# Editing a minibinder against sigma factor SigS

The target is the bacterial RNA polymerase sigma factor SigS.

Target sequence: MDQNKTRELTLKEFENIFNRLYDSLCLFAYKYVNDLDLSEDIVQNVFIKVWEDKVSFRDQDKLMGFFYTAVKNRSLDFLRSKYAKDVKAYSPQDIETLQTENYFLSEAIVLETSDIIERTIQSLPNKCAEVMRLSIGGCTNKEIAEEMNISVYTVKEYKKIAYQKFRKTLGYLRIK

Starting binder: SELIEKIILGAAFNKVFSLGDLADMSDEEIDEIFDKFKEKYPDYSFLIDTLKSIVKKLKKMFEN

In silico complex, binder last:
């Protein structure tokens, strides 16, 4: 990981990031600007900038936080510009309210939730953990059964075991 | 606010997993649960939408 810090993103890696995040980032921008075309422009410009500046990432949690922060900042910049030209736009008080909403806490929650999910998978029996990792990777029950050389019934039984562990771990989170 | 965020996180997952098998819940049932959280914590709507997205992804992992 550290040996590759300065490595440029390949086109395939960039396309993969785009396909994973584009729709959710557009929905996020839409909450600020309430205009789908503008939301897409904002998000597309963030991706163009990342490609042009050859930004690289060490892990997935930093990647999500970077993109959400960039889209938030550009959305707020647009709102500030529109207010300066049009009294009917958001007021400075409205923009300040949007800035103080807990949007950056979504990155912290994603990181915390991802950590809990990963630790839950690590606590599973080996076969159950393997089923869940394949499922997270997008494999159907039939594909998992073929990969592991087991029945679809056995895949479903492993998923039931995993579900109970997730329910116990996530359903009883404690406040510290 | 960090305490409130942890309360929302814990309450959301506790509620979702207490209502039965997540794989059998409809998207509308999930939406209703999280709409109620938005009513209770209006300043945290983006966090609540993010948690809803995670819950729907978990639901898909346990379907077929």
């Amino acid at each position: 990981m550290d040996q590759n810090k300065t490595r440029e993103l390949t086109l395939k890696e960039f396309e993969n990031i785009f396909n994973r995040l584009y729709d959710s980032l557009c929905l996020f921008a839409y909450k600020y600007v309430n205009d789908l075309d503008l939301s897409e422009d904002i998000v597309q410009n963030v991706f163009i900038k990342v490609w042009e500046d050859k930004v690289s990432f060490r892990d997935q949690d930093k990647l999500m936080g970077f993109f959400y922060t960039a889209v938030k900042n550009r959305s707020l910049d647009f709102l500030r510009s529109k207010y300066a030209k049009d009294v009917k736009a958001y007021s400075p008080q409205d923009i300040e309210t949007l800035q103080t909403e807990n949007y950056f806490l979504s990155e912290a929650i994603v990181l915390e939730t991802s950590d809990i999910i990963e630790r839950t998978i690590q606590s599973l029996p080996n076969k159950c953990a393997e089923v869940m990792r394949l499922s997270i990777g997008g494999c159907t029950n039939k594909e998992i059964a073929e990969e592991m050389n087991i029945s679809v019934y056995t895949v479903k039984e492993y998923k039931k075991i995993a579900y109970q562990k997730f329910r116990k771990t996530l359903g009883y989170l404690r406040i510290k | 606010s960090e305490l409130i965020e942890k309360i929302i996180l814990g309450a959301a997952f506790n509620k979702v997993f207490s209502l039965g098998d997540l794989a059998d819940m409809s998207d509308e049932e999930i939406d209703e649960i999280f709409d109620k959280f938005k009513e209770k914590y209006p300043d945290y709507s983006f966090l609540i939408d993010t948690l809803k997205s995670i819950v729907k992804k978990l639901k898909k992992m346990f379907e077929n």

Every structure and binding effect here, however plausible, is computed rather than measured.

## Around the binder's third helix

Do I7V, F46Y, L47M and F62L together improve complementarity with the target? No, predicted binding worsens. In the starting design, the binder's Ile7 meets the target's Ile175, Phe46 meets Phe28, Tyr103 and Ser106, and Leu47 meets Ile109. Its Phe62 nestles among the target's Met132, Ala162, Tyr163 and Phe166. Leucine may fill that hydrophobic site less well, but the mutant cannot be placed reliably, and no single edit can be blamed.

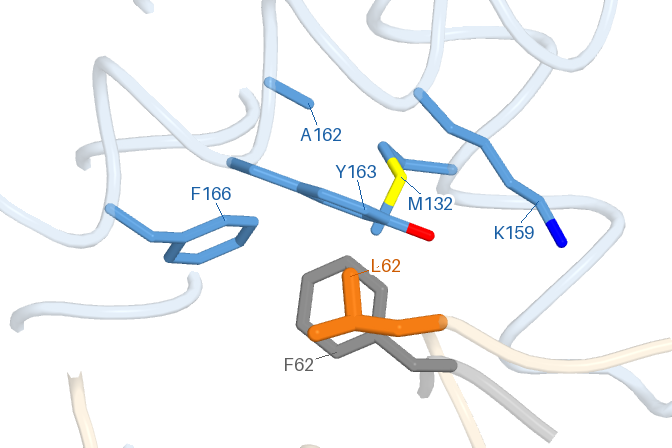
F62L beside the target's Met132, Ala162, Tyr163 and Phe166, with the old side chain gray, the new one orange and target residues blue. Only one of the repeated predictions is pictured each time, with dashes for its possible hydrogen bonds; the text follows the consensus of the predictions, so the two can differ.

How would Y44T change the interaction? It is predicted to weaken it. The binder's Tyr44 lies in a loop with no lasting hold on the target, yet threonine leaves the binding mode uncertain. Contacts do not explain this; perhaps the ring supports the binder's own fold.

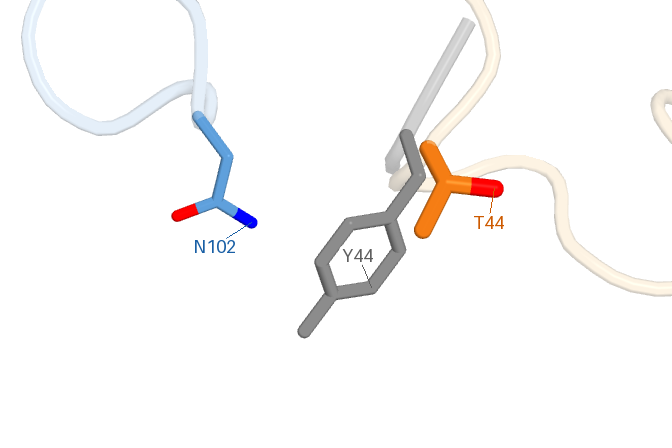
Y44T, laid onto the earlier pose, near the target's Asn102.

## The first helix and the target's Glu112

Is the L9R mutant likely to gain or lose affinity? It is predicted to gain a great deal, and it becomes the running best. The binder's Leu9 offered only hydrophobic contact with the target's Ile109 and Leu173. Arginine keeps that contact, forms a salt bridge with the target's Glu112, and hydrogen-bonds to Thr113 and the Ile109 backbone. Its long stem and charged tip appear to suit a spot where greasy and polar groups adjoin. Elsewhere, the binder's Asn14 gains a hydrogen bond to the backbone of the target's Gly171, while light contacts from binder Glu5, Phe46 and Ile54 lapse.

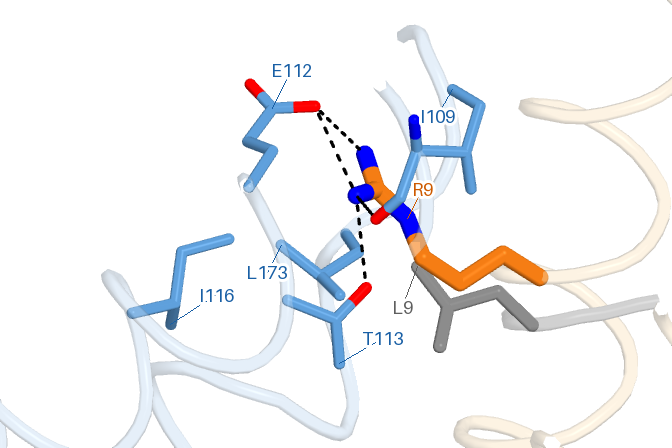
L9R among the target's Ile109, Glu112, Thr113 and Leu173.

Do K6R and N64D improve the fit further? Yes, modelled binding improves, and both are carried forward. The binder's Lys6 lay against the target's Ile109 and Ile175; arginine gives up Ile175 but adds a salt bridge to Glu112. At the binder's tail, Asp64 keeps the hydrogen bond that asparagine made to the target's Asn141. The new charge pair is a plausible cause, though neither edit is tested alone.

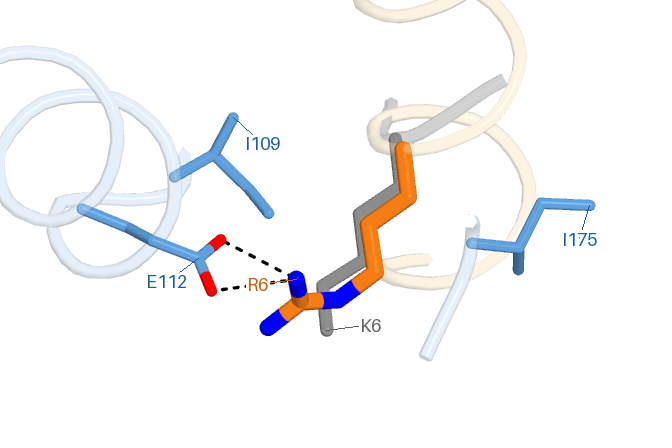
K6R with the target's Ile109, Glu112 and Ile175.

## Contacts along the first and third helices

What would I7Q and F46L do to the interaction? They are expected to leave it about the same, so the running best stands. The binder's Gln7 only grazes the target's Ile175. Leu46 loses the ring's contacts with the target's Phe28, Lys31 and Tyr103, keeps Leu105 and finds Tyr68. Neither original side chain seems essential.

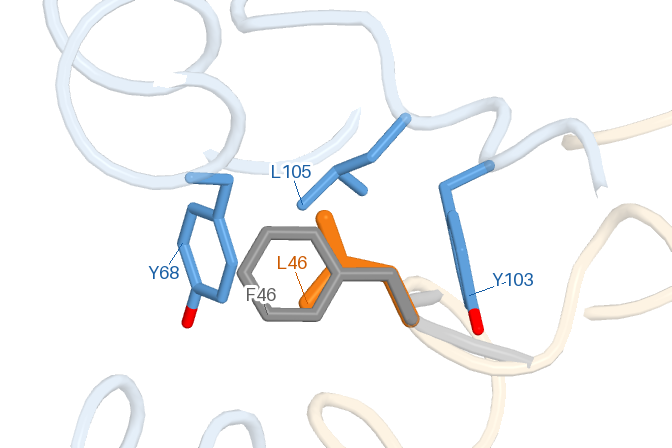
F46L, with the old binder laid onto the new pose, near the target's Tyr68, Tyr103 and Leu105.

Should a mutant with R6S, F17Q, L47F and L58F gain or lose affinity? It is predicted to lose heavily, and no dependable complex emerges. Serine cannot replace the salt bridge from the binder's Arg6. Polar glutamine displaces Phe17, whose ring lay among the target's Tyr163, Phe166, Arg167, Leu170 and Gly171. The new phenylalanines may also crowd the target's Ile109 and Phe166, which the leucines touched. Any of these could contribute.

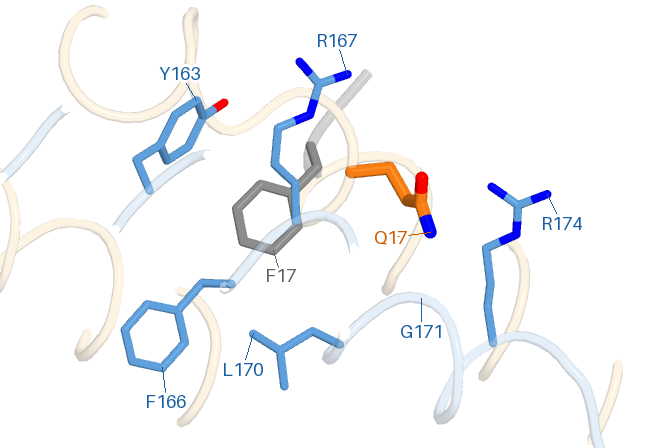
F17Q beside the target's Tyr163, Phe166, Arg167, Leu170 and Gly171.

Do E2I and E5A improve complementarity? No, computed binding is essentially unchanged, and neither is kept. The binder's Ile2 reaches the target's Leu105, where glutamate only brushed Ala108 and Ile109. Its Ala5 trades a hydrogen bond to the target's Ser106 backbone for contact with Leu105 and Ile109. Gains and losses seem to cancel.

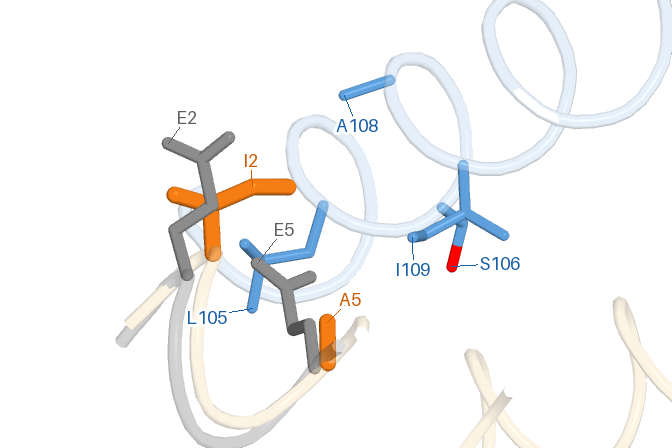
E5A and E2I near the target's Leu105, Ser106, Ala108 and Ile109.

## The binder's face toward Gly171

How would I7S, N14Q, D21P and T50S alter the interaction? In the prediction they hardly alter it, and the running best stays. The binder's Ser7 and Gln14 only skim the target's Ile175 and Gly171, so the Asn14 hydrogen bond is gone. Its Pro21 remains marginal beside the target's Tyr163, and Ser50 still meets Val110. Even the loss of binder Phe17's backbone bond to the target's Arg167 appears tolerable here.

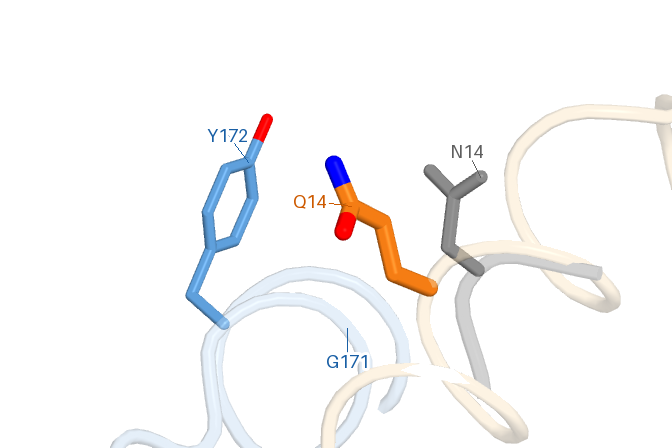
N14Q next to the target's Gly171 and Tyr172.

Is N14H likely to raise or lower affinity? Probably neither: predicted affinity holds, and the edit is not adopted. Histidine, like asparagine, can donate a hydrogen bond, and it makes the same one to the target's Gly171 backbone.

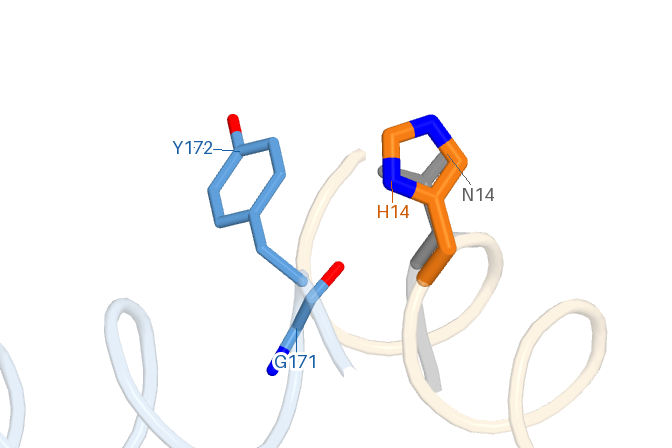
N14H next to the target's Gly171 and Tyr172.

Do F13V, S18Q, S53L and E63L make a better match to the target? No, predicted binding is much worse. The binder's Phe13 spanned the target's Thr113 and Leu170, whereas valine reaches Leu170 and Leu173. Binder positions 18 and 53 contribute little before or after, and Leu63 keeps the backbone bond to the target's Lys159. However, binder Asn14 lets go of the target's Gly171, and Phe17 of Phe166. The smaller residue 13 may unsettle its neighbors, though the edits cannot be separated.

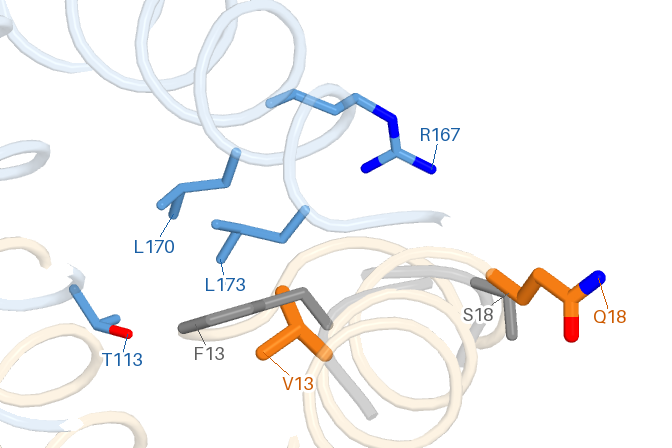
F13V and S18Q with the target's Thr113, Arg167, Leu170 and Leu173.

## Loops, chain ends and helix contacts

How would L22Y, L47Y, S53N and D64G affect the interaction? They are predicted to weaken it greatly. The binder's Tyr22 loses leucine's contact and backbone bond with the target's Tyr163, Asn53 has no stable partner, and Gly64 drops the bond to Asn141. Its Tyr47 keeps the target's Ile109 and adds Leu105 and a backbone bond to Asn102. But the binder shifts, parting its Arg6 from the target's Glu112 and breaking Arg9's bond to Thr113. The new contacts apparently cannot repay those losses.

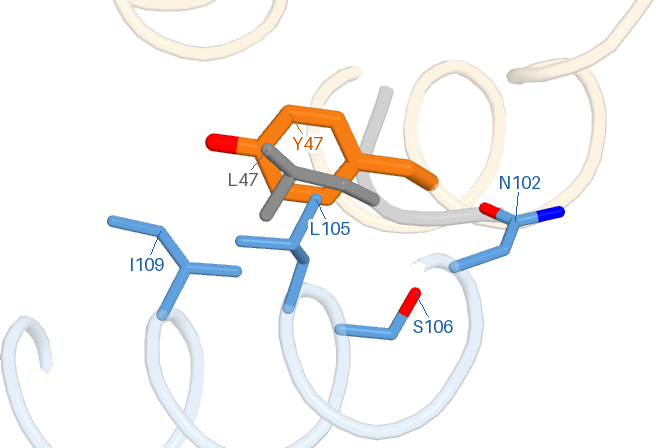
L47Y among the target's Asn102, Leu105, Ser106 and Ile109.

Would E2Q with R9K gain or lose affinity? A large loss is expected. The binder's residue 2 stays peripheral. Its Lys9 keeps the target's Ile109 and the Glu112 salt bridge, but loses Leu173 and the Thr113 hydrogen bond, while binder Asn14 and Phe17 shed contacts too. A new salt bridge from binder Asp64 to the target's Lys156 does not compensate. This suggests that position 9 needs arginine's broad, hydrogen-bonding tip as well as its charge.

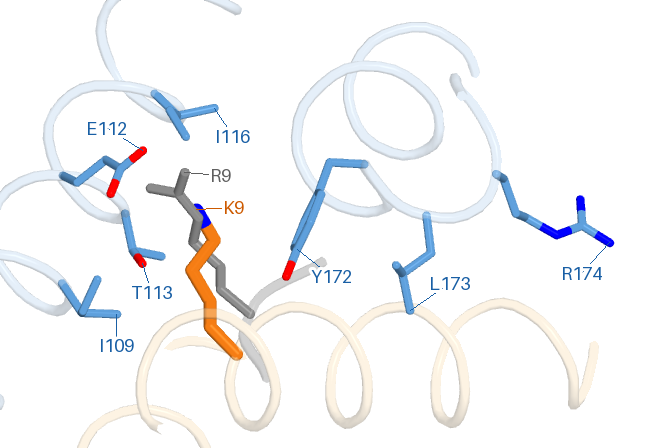
R9K with the target's Ile109, Glu112, Thr113 and Leu173.

Do E2L, I7Q, S18T and M61A improve complementarity? Yes, predicted binding improves, and all four enter the running best. The binder's Leu2 settles against the target's Leu105, Ala108 and Ile109, a nonpolar patch that glutamate scarcely reached. Its Gln7 leaves the target's Ile175, and Thr18 stays marginal near Arg167. Its Ala61 gives up methionine's reach to the target's Met132 and Phe166, but lies against Ser135 and Ile136 and keeps backbone bonds to Ser135 and Lys159. Leu2's wider coverage may help, but the credit cannot be assigned.

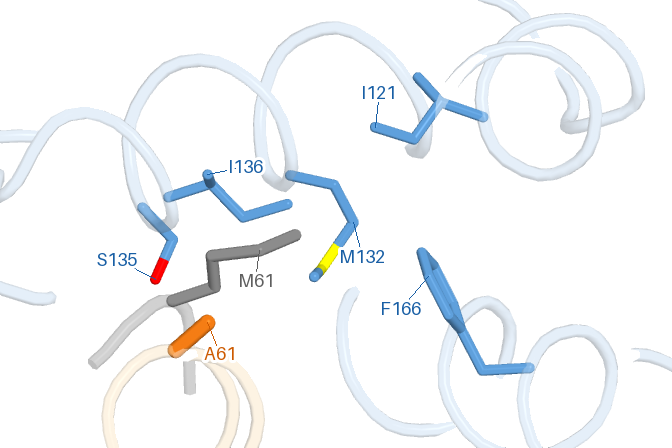
M61A near the target's Met132, Ser135, Ile136 and Phe166.

What would Q7R, D21N, F46M and K57Q do to the interaction? The modelled effect is a severe weakening. The binder moves, and its Arg7 finds a backbone bond with the target's Asp41. Its Asn21 loses a faint touch on the target's Tyr163 and Arg167, Met46 leaves Lys31, Tyr103 and Ser106, and Gln57 leaves Ile136. Binder Leu2 and Asn14 lose contacts as well. Since leucine was tolerated at position 46, the missing ring alone is an unconvincing explanation.

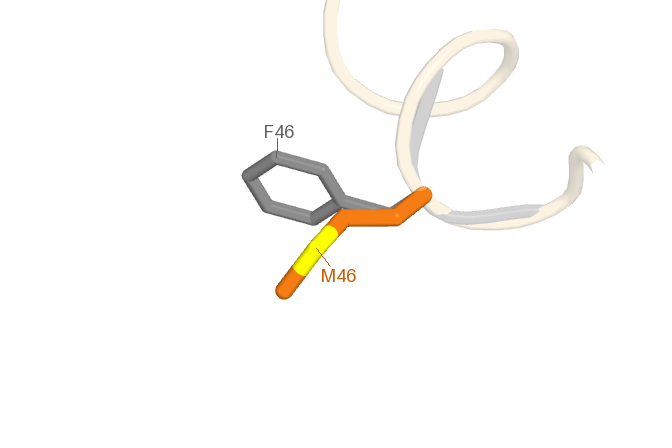
F46M, with the old binder laid onto the new pose and no target residue close enough to draw.

Are S1E, R9Y, F17P and F46W likely to raise or lower affinity? They are predicted to lower it sharply, leaving no trustworthy pose. The binder's Ser1 barely reached the target's Leu105, but the other edits strike fuller contacts. Tyrosine cannot reproduce binder Arg9's salt bridge, proline removes the Phe17 ring and may disrupt the first helix, and tryptophan adds bulk near the target's Tyr103. Their separate effects are unknown.

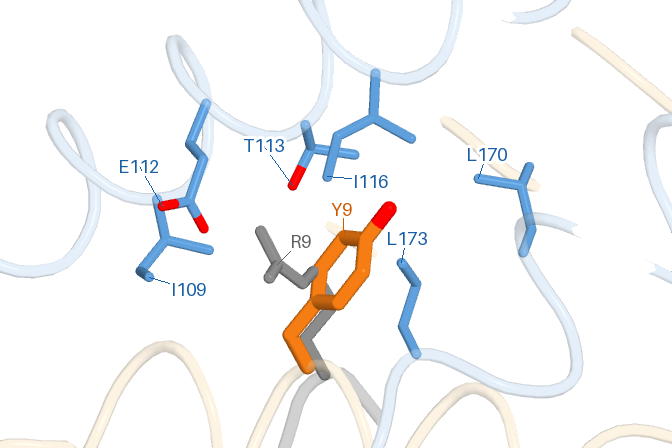
R9Y, laid onto the earlier pose, near the target's Ile109, Glu112, Thr113 and Leu173.

Do N14R and F62M improve the fit? No, predicted binding falls steeply, and the binder's placement becomes uncertain. Arginine may be too long for the spot where binder Asn14 bonded to the target's Gly171, although glutamine and histidine were tolerated. Flexible methionine may replace binder Phe62 poorly among the target's Met132, Tyr163 and Phe166. Either or both could be responsible.

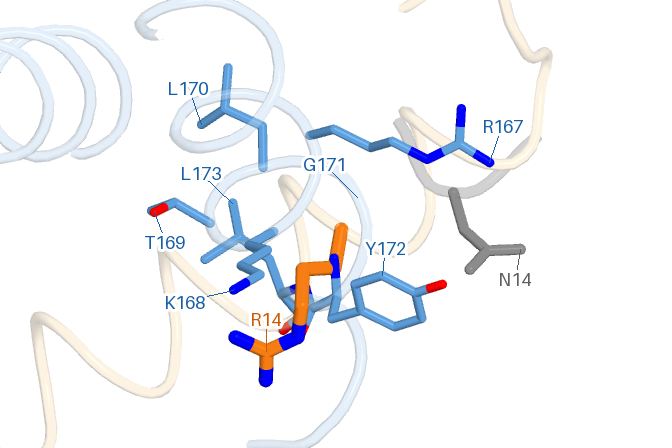
N14R, laid onto the earlier pose, near the target's Arg167, Leu170, Gly171 and Tyr172.

## The whole interface

The best design overall carries E2L, K6R, I7Q, L9R, S18T, M61A and N64D. It is predicted to bind far better than the starting binder, with a confidently modelled interface.

Final binder: SLLIERQIRGAAFNKVFTLGDLADMSDEEIDEIFDKFKEKYPDYSFLIDTLKSIVKKLKKAFED

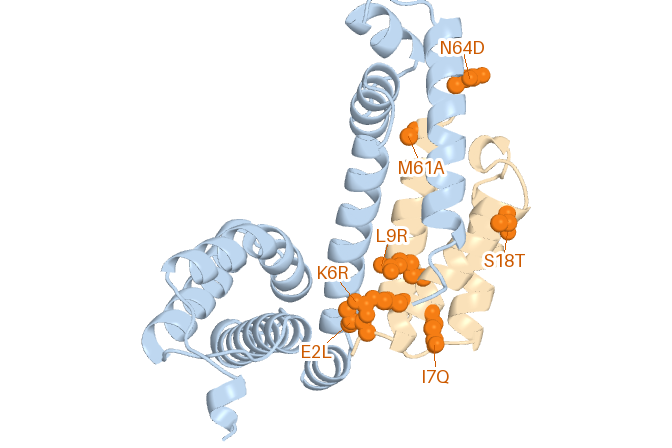
The final complex, with the target pale blue, the binder pale orange and the side chains that differ from the start as orange spheres.

What does this target want from a binder? Most clearly, the predictions favor arginine at binder position 9, pairing with the target's Glu112, bonding to Thr113 and covering Ile109 and Leu173. With less certainty, they favor another arginine at 6 and a nonpolar residue at 2 against the target's Leu105, Ala108 and Ile109.

They also favor keeping phenylalanines at binder positions 13, 17 and 62, along the target's hydrophobic surface around Tyr163, Phe166 and Leu170, and leucines at 22, 47 and 58. Every mutant altering one of these fares worse, though always with other edits present. Alanine suffices at binder position 61, whose hydrogen bonds come from its backbone, and Asp64 can pair with the target's Lys156. Position 7 is fairly permissive, and 14 accepts asparagine, glutamine or histidine.

The predictions argue against lysine at binder position 9, shrinking those buried rings, and enlarging those leucines. They also argue against assuming that a residue without steady target contact, such as the binder's Tyr44, is free to change.